# Tuning a minibinder against an ArsR family regulator

The target was a putative ArsR family transcriptional regulator from Clostridiaceae.

Target sequence: MKIVDIFKALADENRIKIIKMLACCDMCVCDICGNLNLSQPAVSHHLKILSDSGLLNTTRKGKWIYYSLNRETFNSLQNEIDILLTKPAECPYKKYDCECSGIFYDVVE

Starting binder: SDSEVNIFTILVIAEALLKDTKEDQRKVFVEGVNTLKRLAKETDDPEEIKKLRRSVNILKAIMRILGLEVDESLDFN

Predicted structure:
């Protein structure tokens, strides 16, 4: 799971609305279309983006496909955010010794 | 539940990041924090309160990183 791919999938007002709706209850494409006032192809496109990022699960019930939130993905994402907000005791990124031209590149940022 | 608070927290962050101005971003975060605080007053479950406090702290930390004003009105207690 890549945090960048998840936030790219959430970077759309309609996709945020879809997640909010699915947090309330599982829905098929028809339910989602009716609530968003979007065409079925537009909704299906959004659902594919959300699914491909790992945010959704699908279940077939008869002839209908129902979408639900992948709650484990959201839990993992929050744990990764906690890790990112926690300052490490030692910086892991200063372990590289890059010997560029030292005269021109001794810059402390 | 665990996942519901986490889903809400992620959605607040994602929605705030879509806003064009810091004022609109801050409004989304403030509404999110106040919702979590209200939910904390509506439950007696210590584990639920712990999760809600964690989420408020996450939102406040992100607000600080984004350069948004964080004042005492956003404190969990």
């Amino acid at each position: 799971m890549k945090i960048v791919d998840i936030f790219k999938a959430l970077a759309d007002e309609n996709r945020i609305k879809i997640i909010k709706m699915l947090a309330c209850c599982d829905m098929c494409v028809c339910d989602i279309c009716g609530n968003l006032n979007l065409s079925q192809p537009a909704v299906s496109h959004h659902l594919k983006i959300l699914s491909d990022s790992g945010l959704l699960n699908t279940t077939r019930k008869g002839k209908w496909i129902y979408y639900s939130l992948n709650r484990e993905t959201f839990n993992s994402l929050q744990n990764e955010i906690d890790i990112l907000l926690t300052k490490p005791a030692e910086c892991p990124y200063k372990k590289y010794d890059c010997e560029c031209s030292g005269i021109f590149y001794d810059v402390v940022e | 539940s665990d996942s519901e608070v986490n889903i809400f927290t992620i959605l607040v962050i994602a929605e705030a990041l879509l806003k064009d101005t810091k004022e609109d971003q801050r409004k989304v975060f403030v509404e999110g924090v106040n919702t979590l605080k209200r939910l904390a007053k509506e439950t007696d479950d210590p584990e639920e309160i712990k999760k809600l406090r964690r989420s408020v702290n996450i939102l406040k930390a992100i607000m600080r990183i984004l350069g948004l004003e964080v004042d005492e009105s956003l404190d969990f207690n």

All structures and binding outcomes here were computed rather than measured.

## Round 1

Changing binder leucine 11 to glutamine, isoleucine 13 to phenylalanine and leucine 18 to tyrosine was predicted to strongly disfavour binding. These first-helix residues had covered target Ile19, Phe7 and Ile16, respectively, among others. Added polarity or bulk may have suited those nonpolar partners poorly, but no reliable pose emerged.

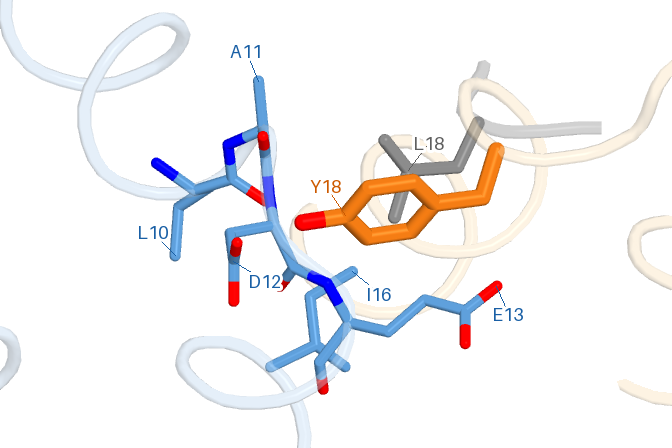
Leucine 18 to tyrosine, overlaid on the earlier pose near target Ala11, Glu13 and Ile16, with the old side chain gray, the new orange and target residues blue. The close-ups each come from a single predicted structure, whose polar contacts are dashed; the text counts only contacts that most of the models share.

## Round 2

Versus the running best, binder glutamate 15 to glutamine bound about equally well in prediction. A salt bridge to target Lys20 became a hydrogen bond, and new packing against target Ile16 perhaps compensated. The change was not kept.

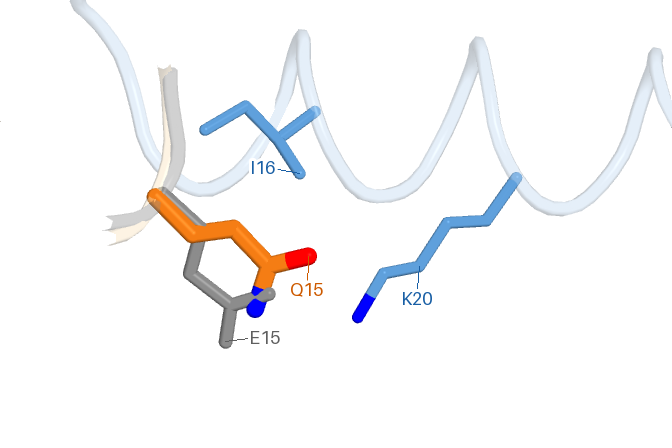
Glutamate 15 to glutamine beside target Ile16 and Lys20.

## Round 3

The verdict on binder serine 3 to asparagine, asparagine 6 to arginine and isoleucine 10 to valine was poorer predicted binding. Binder Asn6 had hydrogen-bonded to target Asn75 and Gln78, while binder Ile10 lay against target Phe74, Leu77 and Gln78. The variant could not be placed confidently, leaving the cause open.

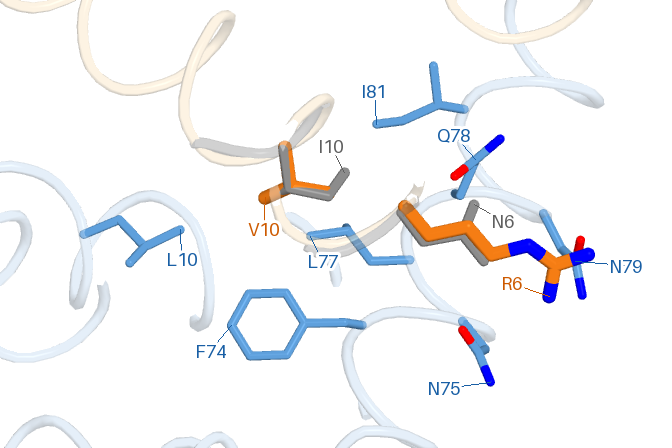
Isoleucine 10 to valine and asparagine 6 to arginine near target Phe74, Asn75 and Gln78.

## Round 4

For binder glutamate 4 to lysine and alanine 14 to valine, predicted binding was far lower. The glutamate had paired with target Arg71, and the alanine had touched target Leu10. Charge repulsion and crowding were plausible causes, though the new pose was uncertain.

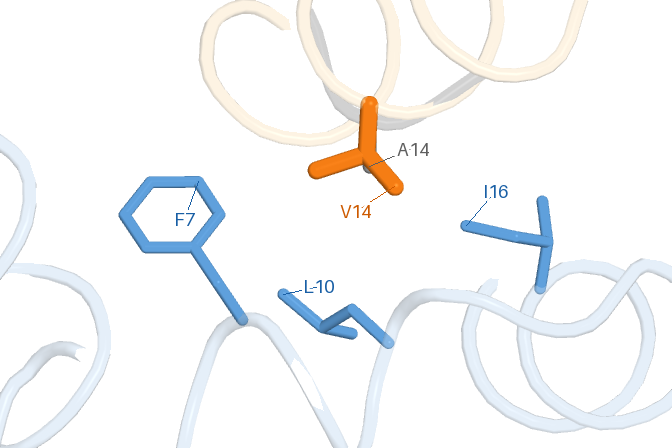
Alanine 14 to valine near target Phe7, Leu10 and Ile16.

## Round 5

With binder isoleucine 7 to leucine, isoleucine 58 to tryptophan and alanine 61 to threonine, the modelled interaction was disfavoured. Binder Ile7 had met target Leu69, Arg71 and Phe74; the other two, on the third helix, shared target Leu85. Tryptophan may have been too bulky, but no dependable pose was available to check.

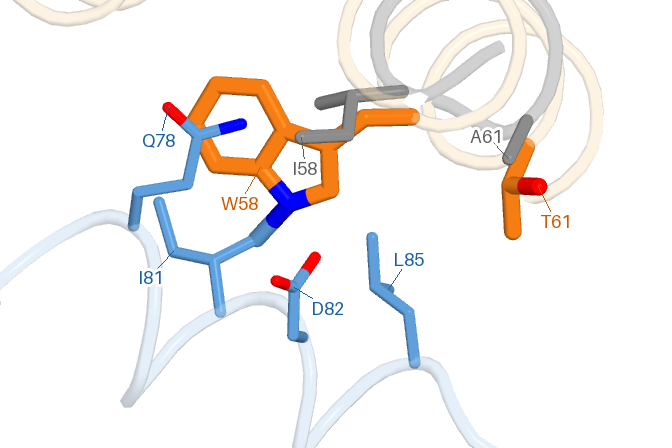
Isoleucine 58 to tryptophan and alanine 61 to threonine near target Asp82 and Leu85.

## Round 6

Versus the running best, binder aspartate 2 to proline with asparagine 6 to proline was predicted to bind better. Binder Pro6 replaced hydrogen bonds with packing against target Phe74, Asn75 and Gln78, while binder Pro2 made no lasting contact. Nonpolar contact or a stiffer helix start may have helped. Both changes were carried forward.

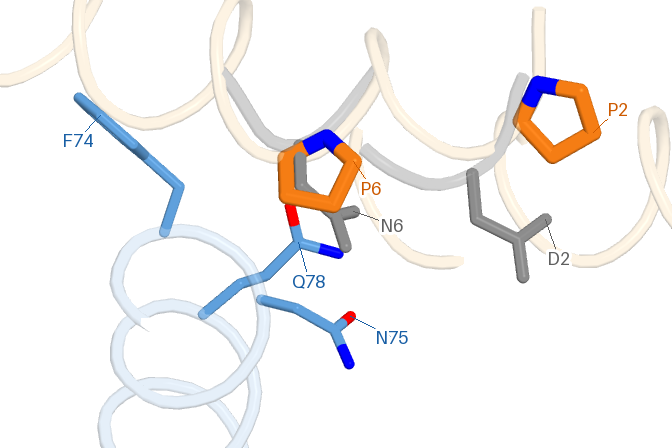
Asparagine 6 and aspartate 2, each to proline, with target Phe74, Asn75 and Gln78.

## Round 7

The bottom line on binder isoleucine 7 to valine was improved predicted binding. Valine kept target Leu69 and Phe74 but released target Arg71, which gained packing from binder Glu4. Trimming one carbon perhaps let the helix settle more comfortably. This became the running best.

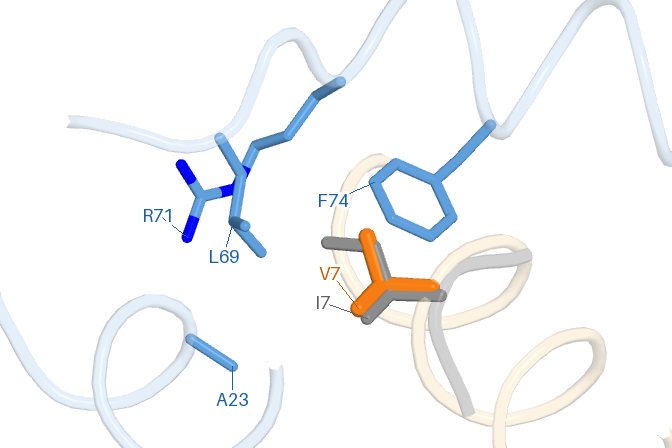
Isoleucine 7 to valine among target Leu69, Arg71 and Phe74.

## Round 8

For binder isoleucine 10 to methionine and alanine 14 to serine, computed binding was much lower. Methionine reached target Phe7 and Ile81 but left Gln78, and serine touched target Ile16 instead of Leu10. A longer chain and a hydroxyl may have unsettled this nonpolar patch.

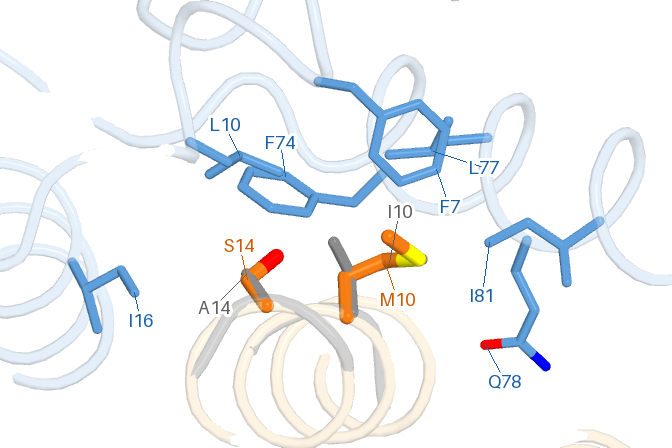
Isoleucine 10 to methionine and alanine 14 to serine near target Phe7, Leu10 and Phe74.

## Round 9

Changing binder valine 5 to alanine, leucine 11 to asparagine and glutamate 15 to glycine strongly disfavoured the predicted interaction. Asparagine hydrogen-bonded to the backbone of target Ile16, but both the packing and the salt bridge at target Lys20 disappeared. Those losses probably mattered, and glycine may also have loosened the helix.

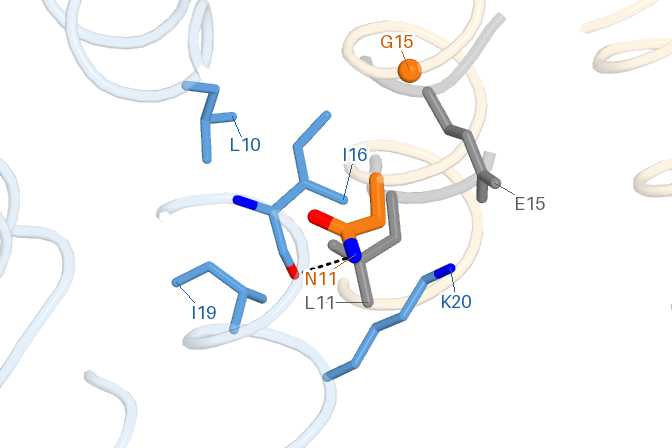
Leucine 11 to asparagine and glutamate 15 to glycine near target Ile16, Ile19 and Lys20.

## Round 10

Versus the running best, binder isoleucine 10 to methionine alone was predicted to bind worse. It again traded target Gln78 for Phe7 and Ile81, so extra reach apparently could not replace a compact, branched fit. The milder loss than in round 8 suggested that serine had added its own penalty there.

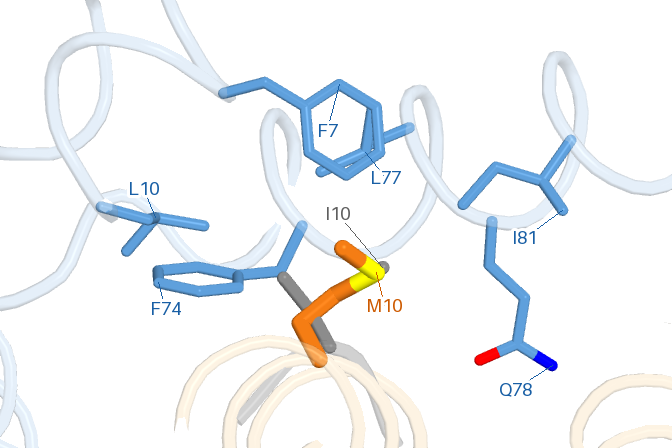
Isoleucine 10 to methionine among target Phe7, Phe74, Leu77 and Ile81.

## Round 11

The verdict on binder proline 6 to isoleucine and isoleucine 65 to valine was much poorer predicted binding. Both positions kept their partners, so their own contacts did not explain it. Elsewhere, binder Thr9 lost target Gln78, hinting at a shifted helix.

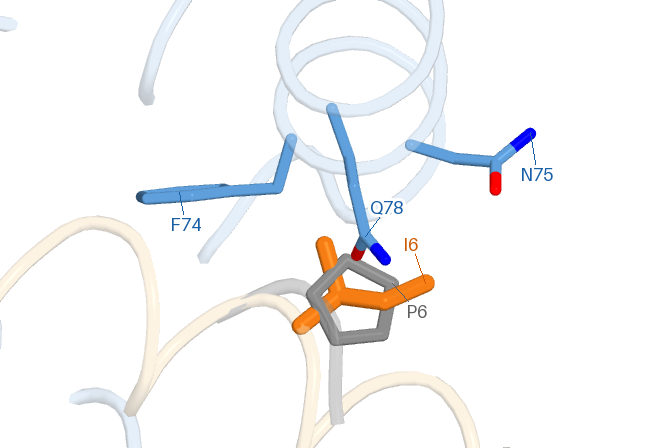
Proline 6 to isoleucine beside target Phe74, Asn75 and Gln78.

## Round 12

For binder lysine 51 to leucine, arginine 54 to lysine and isoleucine 58 to threonine, predicted binding was higher. Threonine exchanged packing for a hydrogen bond to target Asp82. Binder Lys54 preserved the hydrogen bond to target Asn79 and salt bridge to Asp82, while binder Leu51 had no stable partner. A hydroxyl may have suited this polar edge, though no change was isolated. All three were kept.

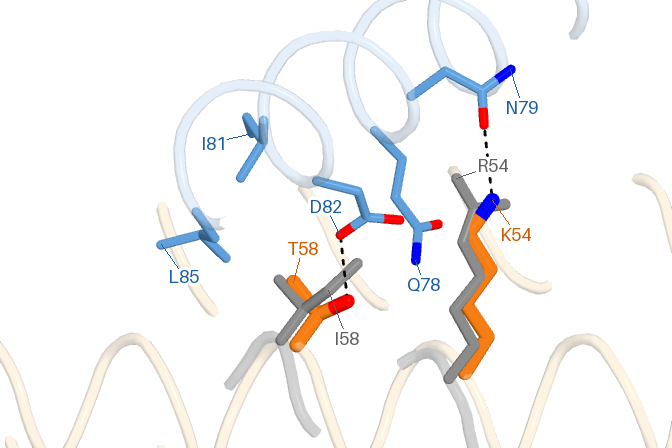
Isoleucine 58 to threonine and arginine 54 to lysine near target Asn79 and Asp82.

## Round 13

With binder lysine 19 to glycine, aspartate 44 to threonine and aspartate 75 to asparagine, the modelled interaction was essentially unaffected. These loop positions had no consistent target contact before or after, and the running best stood.

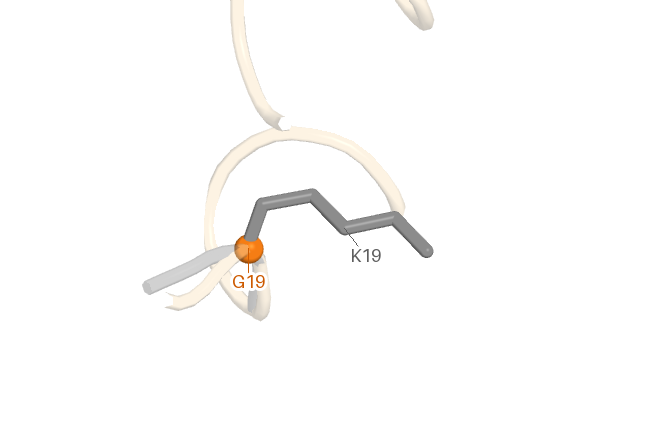
Lysine 19 to glycine, with no target residue close enough to draw.

## Round 14

Versus the running best, binder leucine 11 to tyrosine, glutamate 15 to aspartate and leucine 18 to phenylalanine bound far worse in prediction. Aspartate, probably too short, lost the salt bridge to target Lys20. Tyrosine lost target Ile19, and binder Ala14 left target Leu10, suggesting that the rings propped the helix away.

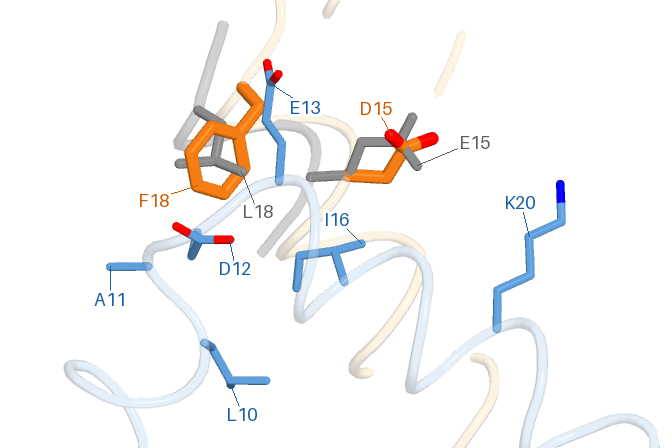
Leucine 18 to phenylalanine and glutamate 15 to aspartate near target Glu13, Ile16 and Lys20.

## Round 15

The bottom line on binder glutamate 69 to proline was little difference in predicted binding. Neither side chain engaged the target steadily from this loop, and the change was dropped.

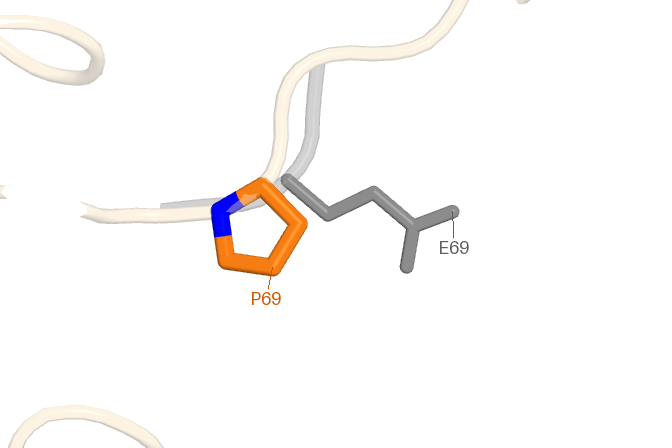
Glutamate 69 to proline, with no target residue near enough to show.

## Round 16

For binder proline 6 to tyrosine and leucine 18 to phenylalanine, computed binding was far lower. Tyrosine lost target Phe74, and phenylalanine kept target Ala11 but lost Glu13 and Ile16. Binder Glu4 also parted from target Arg71. The larger rings seemed to disturb both ends of the helix.

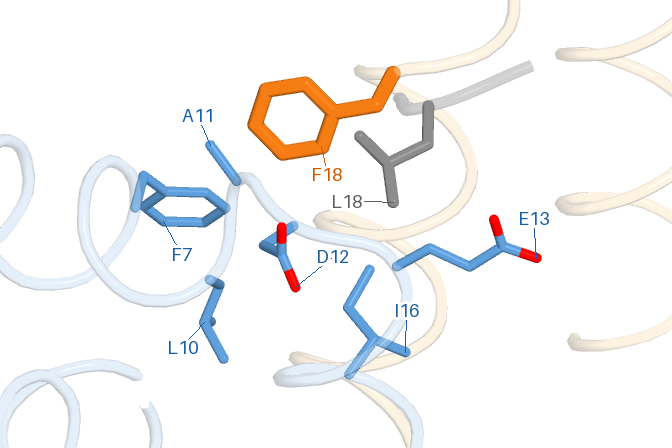
Leucine 18 to phenylalanine near target Ala11, Glu13 and Ile16.

## Round 17

Changing binder glutamate 4 to methionine, isoleucine 10 to leucine and threonine 58 to isoleucine was predicted to strongly disfavour binding. They gave up, respectively, the salt bridge to target Arg71, packing against target Gln78 and the hydrogen bond to target Asp82. New packing, including methionine against target Ala23, apparently could not compensate.

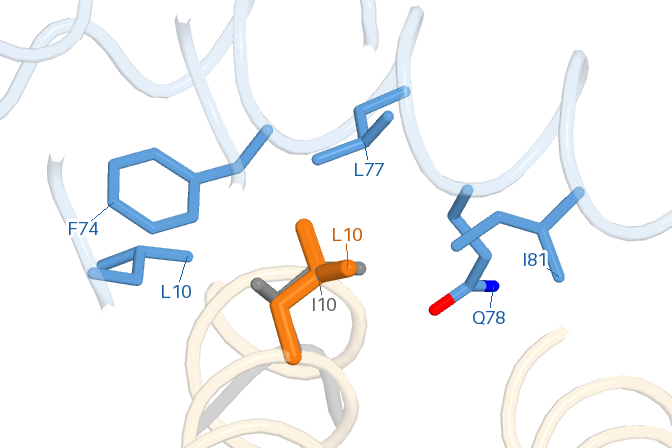
Isoleucine 10 to leucine near target Phe74, Leu77 and Gln78.

## Round 18

Versus the running best, binder isoleucine 10 to proline, leucine 11 to tyrosine and lysine 54 to tyrosine was predicted to bind far worse. No trustworthy pose emerged. A mid-helix proline probably distorted the segment facing target Phe74 and Leu77, and losing lysine removed the charge that had paired with target Asp82.

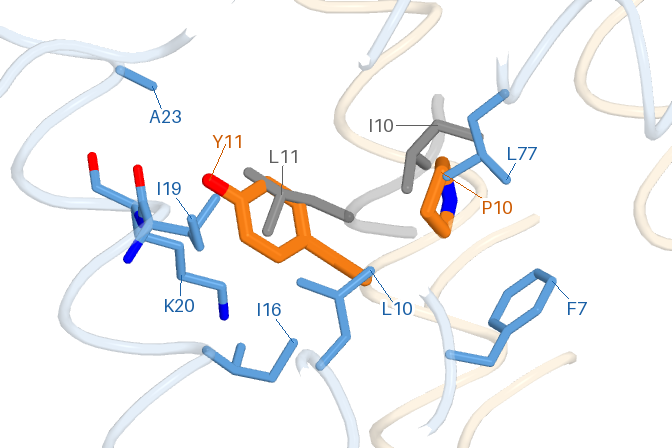
Isoleucine 10 to proline and leucine 11 to tyrosine near target Ile19, Lys20 and Leu77.

## What the predictions favoured

The overall best came from round 12 and was predicted to bind far better than the start, with a confidently modelled interface. It carried Pro2, Pro6, Val7, Leu51, Lys54 and Thr58.

Final binder: SPSEVPVFTILVIAEALLKDTKEDQRKVFVEGVNTLKRLAKETDDPEEIKLLRKSVNTLKAIMRILGLEVDESLDFN

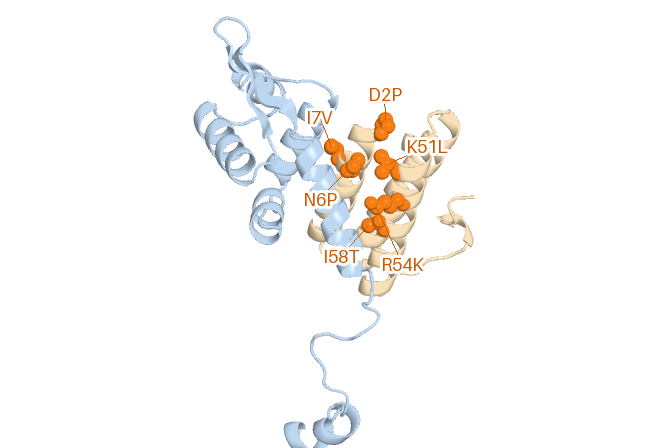
The final complex, with the target pale blue, the binder pale orange and side chains differing from the start as orange spheres.

The predictions favoured compact nonpolar side chains along the binder's first helix: Pro6, Val7 and Ile10 around target Phe74, Leu11 against target Ile19, and Ala14 and Leu18 beside target Ile16. Binder Glu4 and Glu15 flanked this strip, pairing with target Arg71 and Lys20, although glutamine served about equally at position 15. On the third helix, the favoured combination offered target Asp82 a positive charge from binder Lys54 and a hydroxyl from Thr58, while binder Ser55 and Ile62 met target Gln78 and Leu85.

The predictions argued against methionine at binder position 10. They also disfavoured variants with aromatic rings at 6, 11 or 18, larger residues at 14, polar residues at 11, short residues at 15 or no acid at 4, although those changes were only tested in combinations. The loop changes away from the target offered no predicted gain.